The binder covered a surface made mostly of β-strands, where leucine, valine, isoleucine and tyrosine side chains lay among lysines and polar loop residues. This surface belonged to a CarD family transcriptional regulator from Eubacteriales, and the sequence used may represent one domain of the protein. The binder was a nanobody (VHH). All structures and outcomes were computational predictions, and none was measured by experiment.

Target sequence: MFEKKEIIYSETLGVCQVAELTRLGAKNGEQVLYYGLKSIADKKKVSYIPVDHHQVLLRPLITYEQAKELAENPPENMTDLQREEVEYVLARGQKA

Starting nanobody: QVQLVESGGGLVQAGGSLRLSCAVSGRLSSNNAVGWFRQAPGKEREFVATIMWSDGVTLYADSVKGRFTISRDTAKNMVFLQMNSLKIEDTALYYCAVDSRGTLSLDPSEEGYDYWGQGTQVTVSS

Modelled complex:
């Protein structure tokens, strides 16, 4: 369960922030809990994903050490969003 | 493969109403969301409304909230946009779009939605 303001990785948005956790009304009257996700790279890219049973992979960001390894030894199938994640994590770690 | 055909556009006076339809050919599942987007001349495409196919959860852009209603008819494989209290700034080409990833996306790009229709023109006159 991710928290509001947490920075995470989405396989469709890349590095994004949990902008809100909100309950949205379904047609049957049930209230369904959703993450509201906003891309860090492009503020226009916003999506809402159910907290439970979502098909889109959501996970914590990789660590600084993992980012260093990926930058040095990039796999062949690394996506643009994964490259952006590596760059994001490395940039933040440089200020340590 | 999913194909989308929008209809119901036209010329209407400010304060009037229109109902847009989106006929979806192909199978929709519990993992689909259907959205409406619009693009005015010289402007970028913008989000209007989206609905989750399975449970009917909806989201609206702030600019249309309270005036527009998105709905679906699962038996007819159709999505509708009821537009009330139309304003001159609602003039645009309106697109229907389908996402297959189980998300309610506000992203107006092909990265937000997998399939797009050709659009139907709505023109609001004073």
């Amino acid at each position: 369960m991710f928290e509001k303001k947490e920075i995470i990785y989405s396989e469709t948005l890349g590095v994004c922030q949990v902008a809100e956790l909100t309950r949205l009304g379904a047609k049957n009257g049930e209230q369904v809990l959703y993450y509201g996700l906003k891309s860090i790279a492009d503020k226009k890219k916003v999506s809402y994903i159910p907290v439970d049973h979502h098909q889109v992979l959501l996970r914590p960001l990789i660590t600084y050490e993992q980012a260093k390894e990926l930058a040095e030894n990039p796999p062949e199938n690394m996506t643009d969003l994964q490259r952006e994640e590596v760059e994001y994590v490395l940039a933040r770690g440089q200020k340590a | 493969q999913v194909q989308l055909v929008e209809s119901g556009g036209g010329l209407v006076q400010a304060g009037g109403s229109l109902r847009l339809s989106c006929a979806v050919s192909g199978r929709l599942s519990s993992n689909n969301a259907v959205g409406w987007f619009r693009q005015a001349p010289g402007k970028e495409r913008e989000f209007v409304a989206t609905i989750m196919w399975s449970d009917g959860v909806t989201l609206y852009a702030d600019s249309v909230k309270g005036r527009f209603t998105i709905s679906r008819d699962t038996a007819k494989n159709m999505v509708f946009l009821q537009m009330n209290s139309l304003k001159i700034e609602d003039t645009a080409l309106y697109y229907c779009a389908v996402d297959s990833r189980g998300t309610l996306s506000l992203d107006p790009s092909e990265e937000g939605y997998d399939y797009w229709g050709q659009g139907t023109q709505v023109t609001v006159s004073s």

In the starting model, the binder's CDR3 ran along a target strand, with backbone hydrogen bonds from Leu104 to target Tyr48 and from Leu106 to target Val46. In CDR2, Val57 and Leu59 both lay against target Leu24, and the backbone of Asp55 bonded to that of target Lys27. Binder Glu44 and Glu111 formed salt bridges with target Lys44 and Lys45, respectively. Each design was built on, and compared with, the best sequence so far, called the template.

Design 1 carried V57F and ranked far worse than the starting template. Binder Val57 in CDR2 had nestled against target Leu24, Ala26 and Tyr34, whereas the phenylalanine variant could not be placed reliably on the target. The ring was probably too large for the space that valine filled.

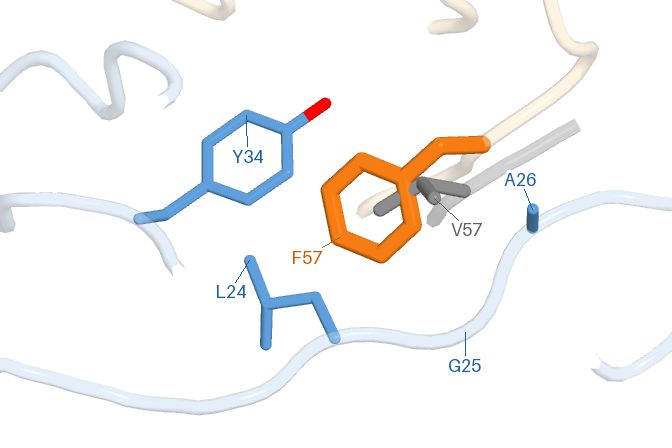
V57F is shown beside target Leu24, Gly25, Ala26 and Tyr34, with the old side chain gray, the new one orange and the target's residues blue. Throughout, dashed lines are the polar contacts of just the one model drawn; only those that persist from model to model count as bonds in the text.

With N31S/G102Y/L106W in design 2, computed binding went down sharply. In the template, binder Asn31 in CDR1 had hydrogen-bonded to target Gln55, while in CDR3 Gly102 had grazed target Pro50 and Leu106 had rested on target Val46 and Tyr48. The variant gave no trustworthy model of the complex. Adding large aromatic rings may have crowded CDR3, although no single replacement could be blamed.

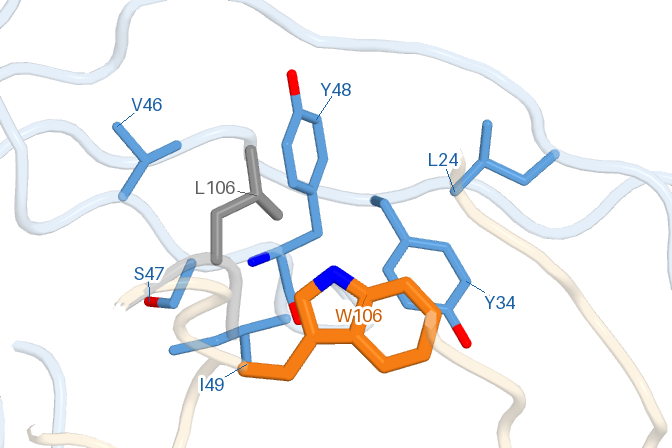
L106W is laid onto the template's pose among target Leu24, Tyr34, Val46 and Tyr48.

Design 3, N31S/L104A/P108W, was strongly disfavored by the calculation. Binder Ser31 kept a hydrogen bond to target Gln55, but the nanobody shifted. Ala104 lost the leucine's contact with target Tyr34 and its backbone bond to Tyr48, and binder Leu106 took over both. Trp108, replacing a proline with no lasting contact, occupied the former place of Leu106 on target Val46 and Tyr48. CDR3 thus appeared to have slipped along the strand by two residues, into a register that presumably fitted less well.

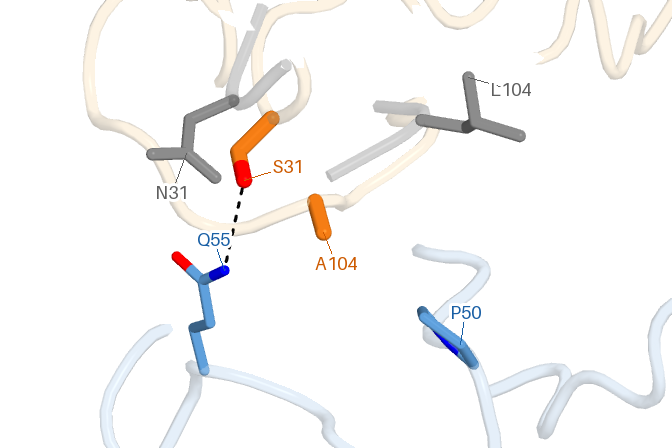
L104A and N31S appear with target Pro50 and Gln55, with the old binder laid onto the new pose.

The replacement T103E made design 4, and the modelled interface improved. Binder Thr103 in CDR3 had leaned on target Ile49. Glutamate reached target Thr12 and Ser47, lying against them and hydrogen-bonding to both. Its longer side chain ends in a carboxylate, a good acceptor for hydroxyl groups, which likely explained the gain. This design became the template.

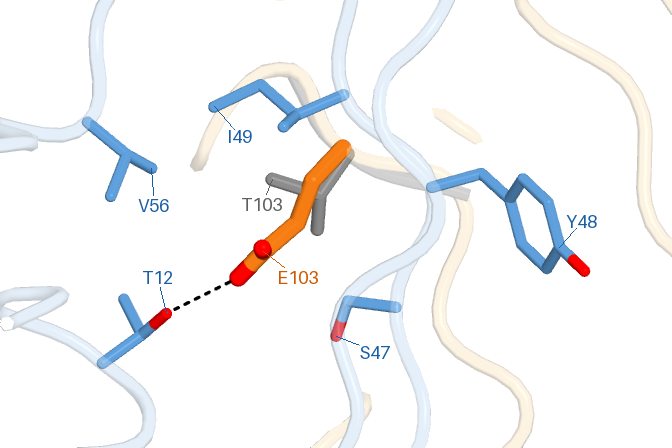
T103E is shown with target Thr12, Ser47, Tyr48, Ile49 and Val56.

Design 5 added N32Y/S100L/R101K and scored above the template. Binder position 32 in CDR1 made no lasting contact as either residue. In CDR3, Leu100 just brushed target Gln55, and Lys101 lay on target Thr12 as the arginine had. Elsewhere, binder Asp55 gained a hydrogen bond to target Tyr34 and Leu104 settled against target Tyr48, while Asn31 drew away from target Gln55. The benefit may have come indirectly through loop shape, and it could not be assigned to one replacement. All three were carried forward.

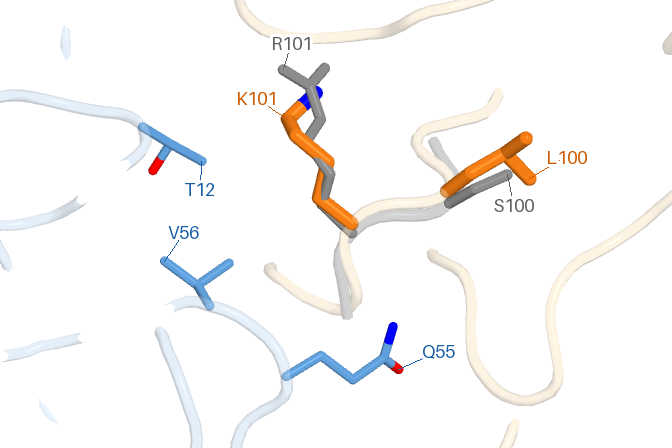
R101K and S100L are drawn near target Thr12, Gln55 and Val56.

In design 6, N31D left computed binding about the same. Binder Asn31 by now only skimmed target Gln55, and aspartate formed a hydrogen bond to that residue involving the backbone. An added bond at this loosely engaged spot seemed to count for little, and the template kept its asparagine.

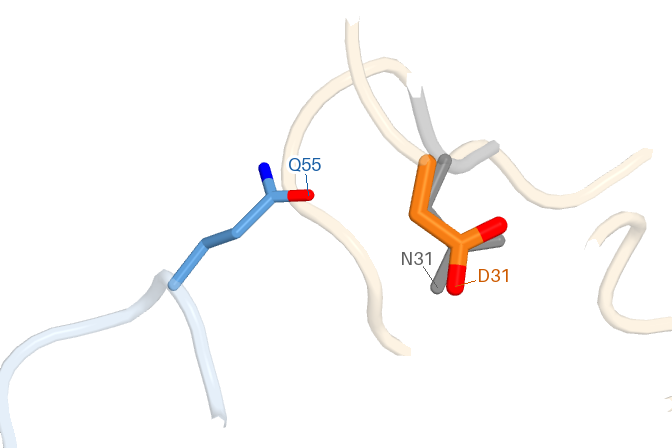
N31D is shown next to target Gln55.

Design 7 combined S30T/L59S/L106Y, and the modelled interface deteriorated badly. Binder Thr30 lost a faint contact with target Gln55, and Ser59 gave up the leucine's hold on target Leu24 and Tyr48. Tyr106 kept the backbone bond and contact with target Val46 but no longer covered Tyr48. Binder Asp55, Val57 and Leu104 also lost contacts, although Asn31 gained some with target His53 and Gln55. Reduced hydrophobic burial was a plausible cause, but this design did not separate the replacements.

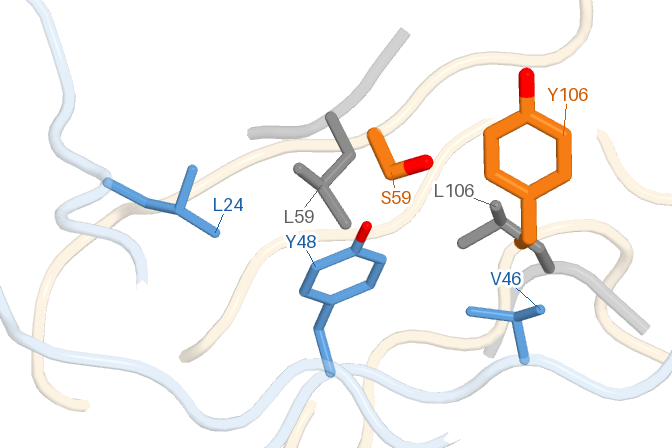
L106Y and L59S appear alongside target Leu24, Val46 and Tyr48.

S30T alone, in design 8, ranked about level with the template and was not kept. Binder Ser30 in CDR1 had scarcely reached target Gln55, and threonine made no persistent contact. This suggested that the large drop in design 7 had come from position 59, position 106 or both.

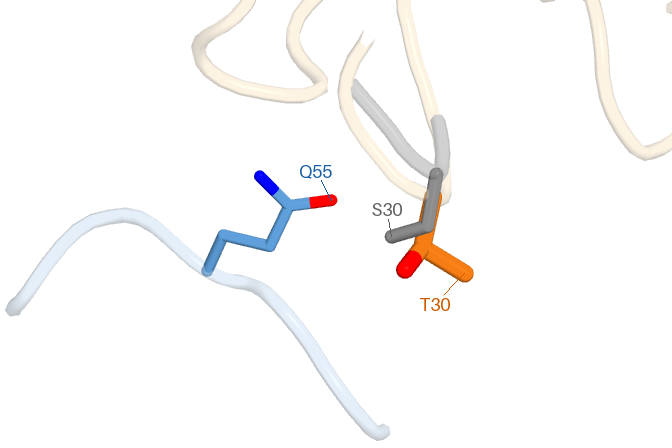
S30T is drawn with target Gln55.

Design 9, D55E/G56Y/L106N, scored below the template. In CDR2, Glu55 kept the hydrogen bond to target Tyr34 and touched Val32, but its backbone partner changed from target Lys27 to Ala26, against which binder Tyr56 also lay. Binder Asn106 retained the strand pairing and added hydrogen bonds to the backbone of target Lys44 and Val46, yet left Tyr48. Meanwhile binder Val57, Leu59 and Leu104 lost contact with target Ala26, Leu24 and Tyr34, respectively. The gains, which included a salt bridge from binder Asp107 to target Lys45, apparently did not repay the disturbed hydrophobic packing.

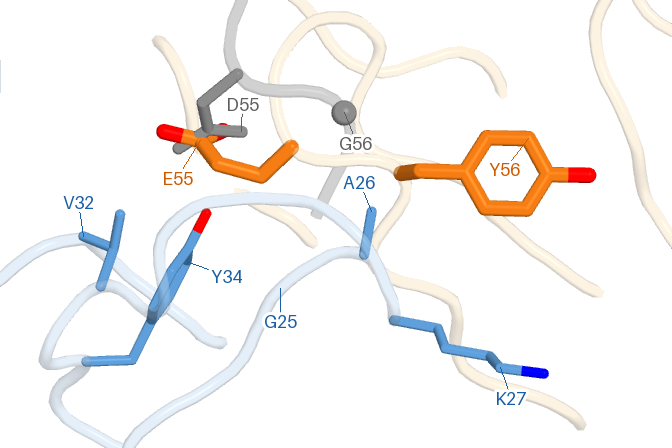
D55E and G56Y are shown among target Gly25, Ala26, Lys27, Val32 and Tyr34.

For design 10, V57F/G102T/E103Y, computed binding went far down. No dependable arrangement of the complex emerged, so the new contacts were unknown. Binder Gly102 had sat close to target Ile49, Pro50 and Gln55, and tyrosine at 103 removed the carboxylate that had faced target Thr12 and Ser47. Because V57F had produced a similar drop by itself, the result said little about the two CDR3 replacements.

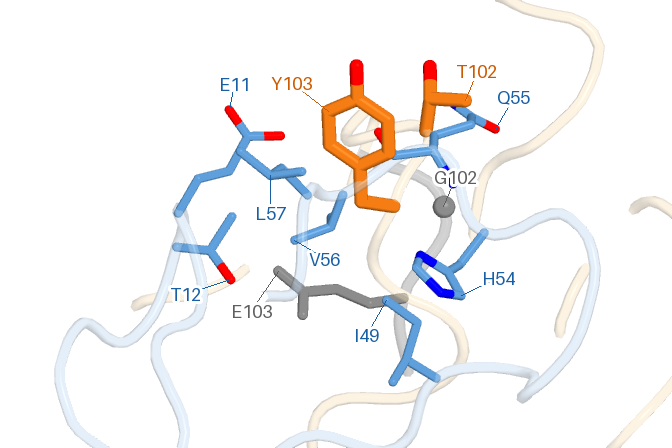
E103Y and G102T are laid onto the template's pose near target Glu11, Thr12, Ile49, Gln55 and Val56.

Design 11 carried only L59N and scored far below the template. Binder Leu59 had spanned target Leu24 and Tyr48, whereas asparagine, similar in size but polar, held on to neither. As in design 7, binder Asp55 lost its backbone bond to target Lys27, Val57 left target Ala26, and Leu104 stopped packing against target Tyr48. New contacts elsewhere did not compensate. The leucine therefore seemed to help seat both CDR2 and CDR3.

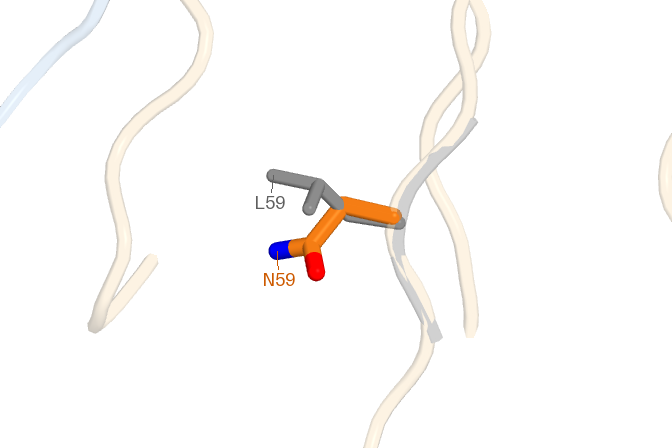
L59N is shown with the old binder laid onto the new pose and no target residue drawn.

With S105P, design 12 ranked worse. Serine and proline at this CDR3 position both made only glancing contact with target Val46 and Ser47, so the local contacts did not explain the result. Farther away, CDR2 lost contacts with target Leu24, Ala26 and Lys27, while binder Asp55 came to lie on target Val32 and Tyr34. Proline restricts the backbone, and between the strand-pairing Leu104 and Leu106 it may have altered how the nanobody sat.

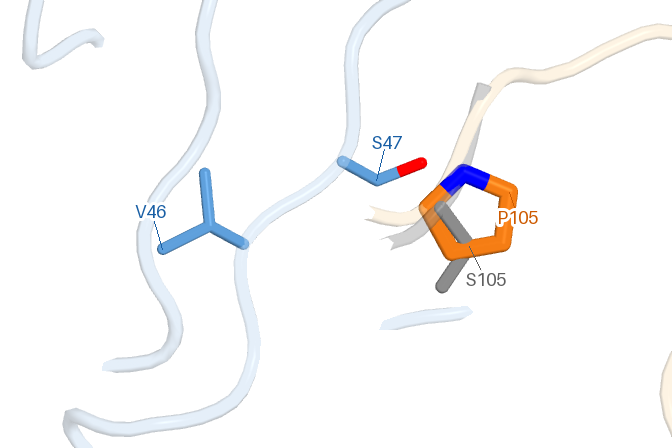
S105P appears beside target Val46 and Ser47.

The replacement L106V in design 13 was disfavored by the calculation. Binder Val106 preserved the backbone bond and side-chain contact with target Val46 but fell short of Tyr48. Binder Leu104 also lost its packing against that tyrosine, and Asp55 its backbone bond to target Lys27. Hydrophobic character alone appeared insufficient here, and the reach and shape of leucine probably mattered.

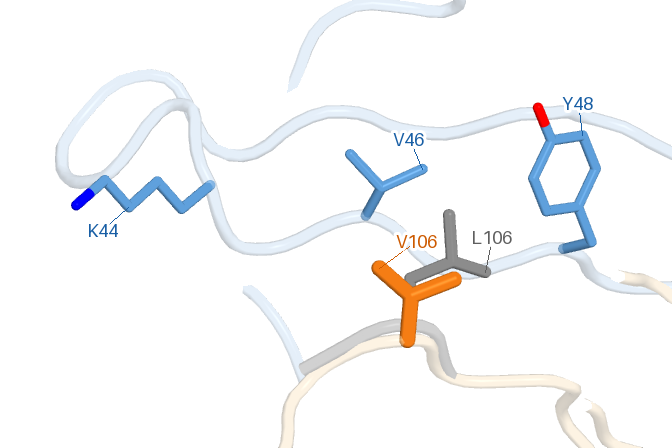
L106V is drawn with target Lys44, Val46 and Tyr48.

Design 14 reversed a CDR2 charge with D55K, and computed binding went up. Binder Lys55 kept the backbone bond to target Lys27 and exchanged the hydrogen bond to Tyr34 for a salt bridge with target Glu30. In CDR3, Lys101 moved from target Thr12 to form a salt bridge with Glu11 and lie against Gln55 and Val56. Better pairing with the target's acidic residues was the likely reason. This design became the template.

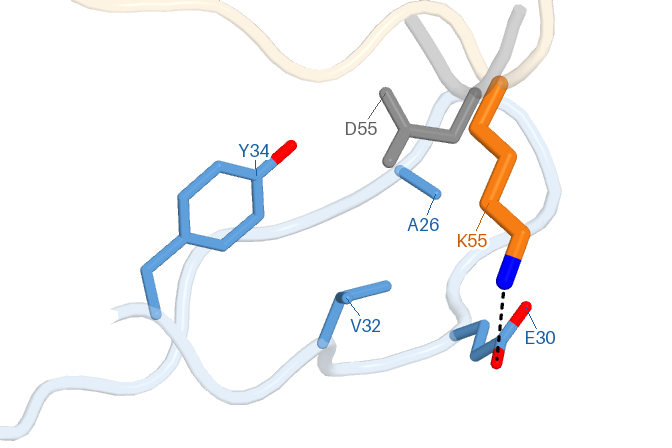
D55K is shown with target Ala26, Glu30, Val32 and Tyr34.

After V57I/L104A/S105D in design 15, the modelled interface deteriorated severely. The calculation found no convincing placement for the nanobody. Isoleucine added bulk where binder Val57 had fitted against target Leu24, Ala26 and Tyr34, and alanine removed most of the Leu104 side chain that had covered target Tyr34 and Tyr48. Aspartate introduced a charge where Ser105 had lightly met target Val46 and Ser47. Any of these could have contributed.

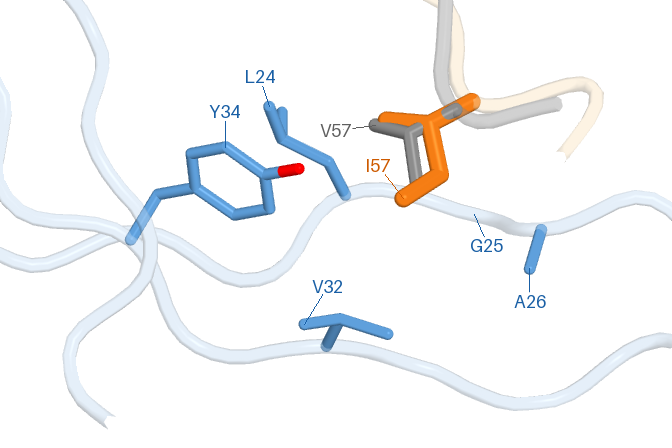
V57I appears among target Leu24, Gly25, Ala26, Val32 and Tyr34.

Design 16, K55I/E103T/D107W, ranked far worse than the template. Binder Ile55 kept the backbone bond to target Lys27 but could not pair with Glu30. Threonine, back at position 103, lacked the hydrogen bonds to target Thr12 and Ser47, and Trp107 only grazed target Val46, whereas aspartate had lain against Lys45. The nanobody shifted, and binder Glu111 lost its salt bridge to that lysine. The combined loss of polar partners probably accounted for the drop.

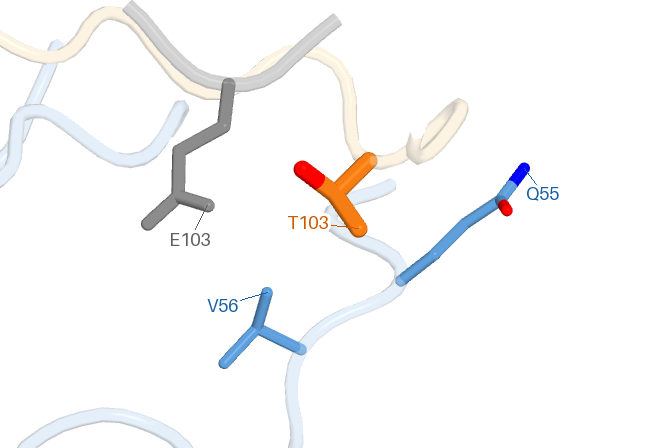
E103T is shown near target Gln55 and Val56, with the old binder laid onto the new pose.

In design 17, D107P was heavily disfavored by the calculation. Binder Asp107 in CDR3 had rested against target Lys45, and the proline variant yielded no reliable complex. Proline both removed a negative charge near that lysine and constrained the backbone directly after binder Leu106, and the two effects could not be told apart.

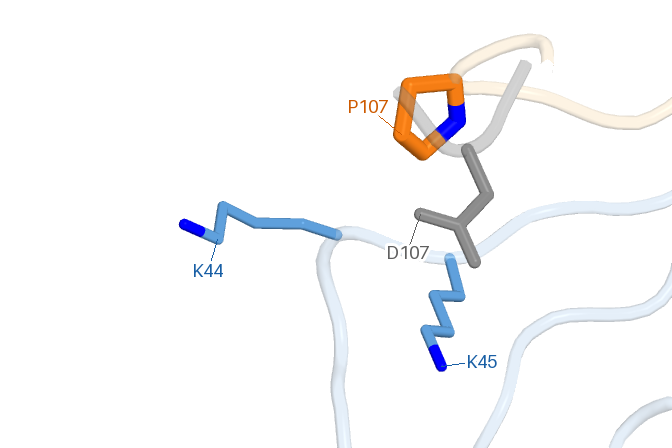
D107P is drawn beside target Lys44 and Lys45.

Design 18 introduced L59V, and computed binding went down steeply. Although hydrophobic, binder Val59 did not maintain contact with target Leu24 or Tyr48. CDR3 was affected too, as Lys101 lost its salt bridge to target Glu11, and Asp107 and Glu111 parted from target Lys45. Together with the serine and asparagine variants, this suggested that position 59 needed both length and a nonpolar side chain.

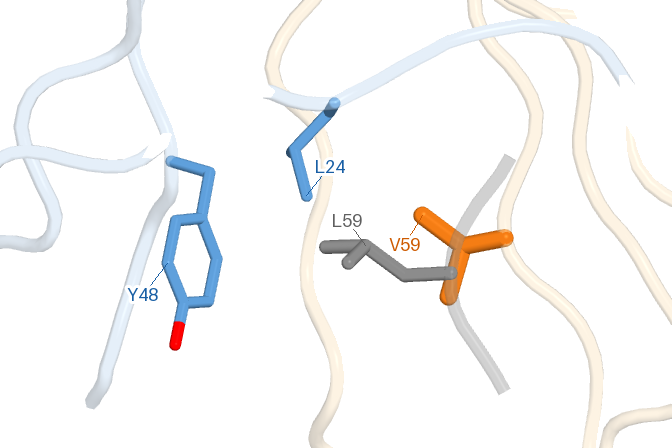
L59V is shown with target Leu24 and Tyr48.

The best sequence overall was design 14, which carried N32Y/D55K/S100L/R101K/T103E relative to the start. It ranked far better than the starting nanobody, and its interface was predicted with confidence.

Final nanobody: QVQLVESGGGLVQAGGSLRLSCAVSGRLSSNYAVGWFRQAPGKEREFVATIMWSKGVTLYADSVKGRFTISRDTAKNMVFLQMNSLKIEDTALYYCAVDLKGELSLDPSEEGYDYWGQGTQVTVSS

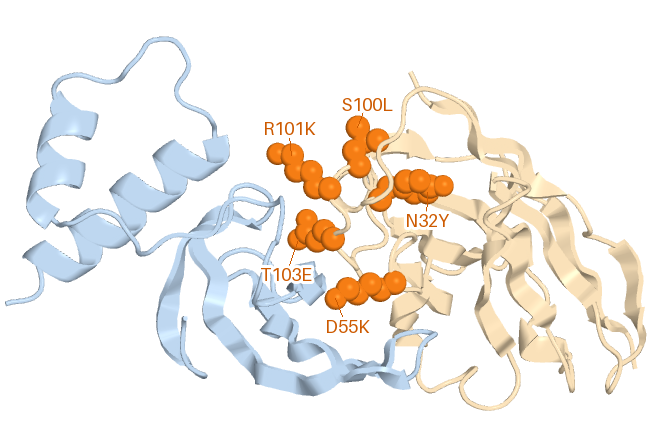
The whole final complex is shown with the target pale blue, the binder pale orange and the side chains that differ from the start as orange spheres.

On this target, the predictions favored closely fitted aliphatic side chains over the strand surface. In CDR2, these were Val57 against target Leu24, Ala26 and Tyr34, and Leu59 against target Leu24 and Tyr48. In CDR3, Leu104 and Leu106 paired their backbones with target Tyr48 and Val46 while their side chains covered those residues and Tyr34. Single replacements supported the choices at binder positions 57, 59 and 106, whereas Leu104 was changed only in combinations.

Around that core, the predictions favored long charged side chains with matching partners: binder Glu103 for target Thr12 and Ser47, and binder Lys55 for target Glu30. The best model also paired binder Lys101 with target Glu11, Glu44 with target Lys44, and Asp107 and Glu111 with target Lys45, although the worth of each pairing was not isolated. Conservative replacements at binder positions 30 and 31 made little difference. The changes to avoid, as computed, were phenylalanine at 57, a shorter or polar residue at 59, a shorter side chain at 106, and proline at 105 or 107, beside the residues that paired with the target's strand.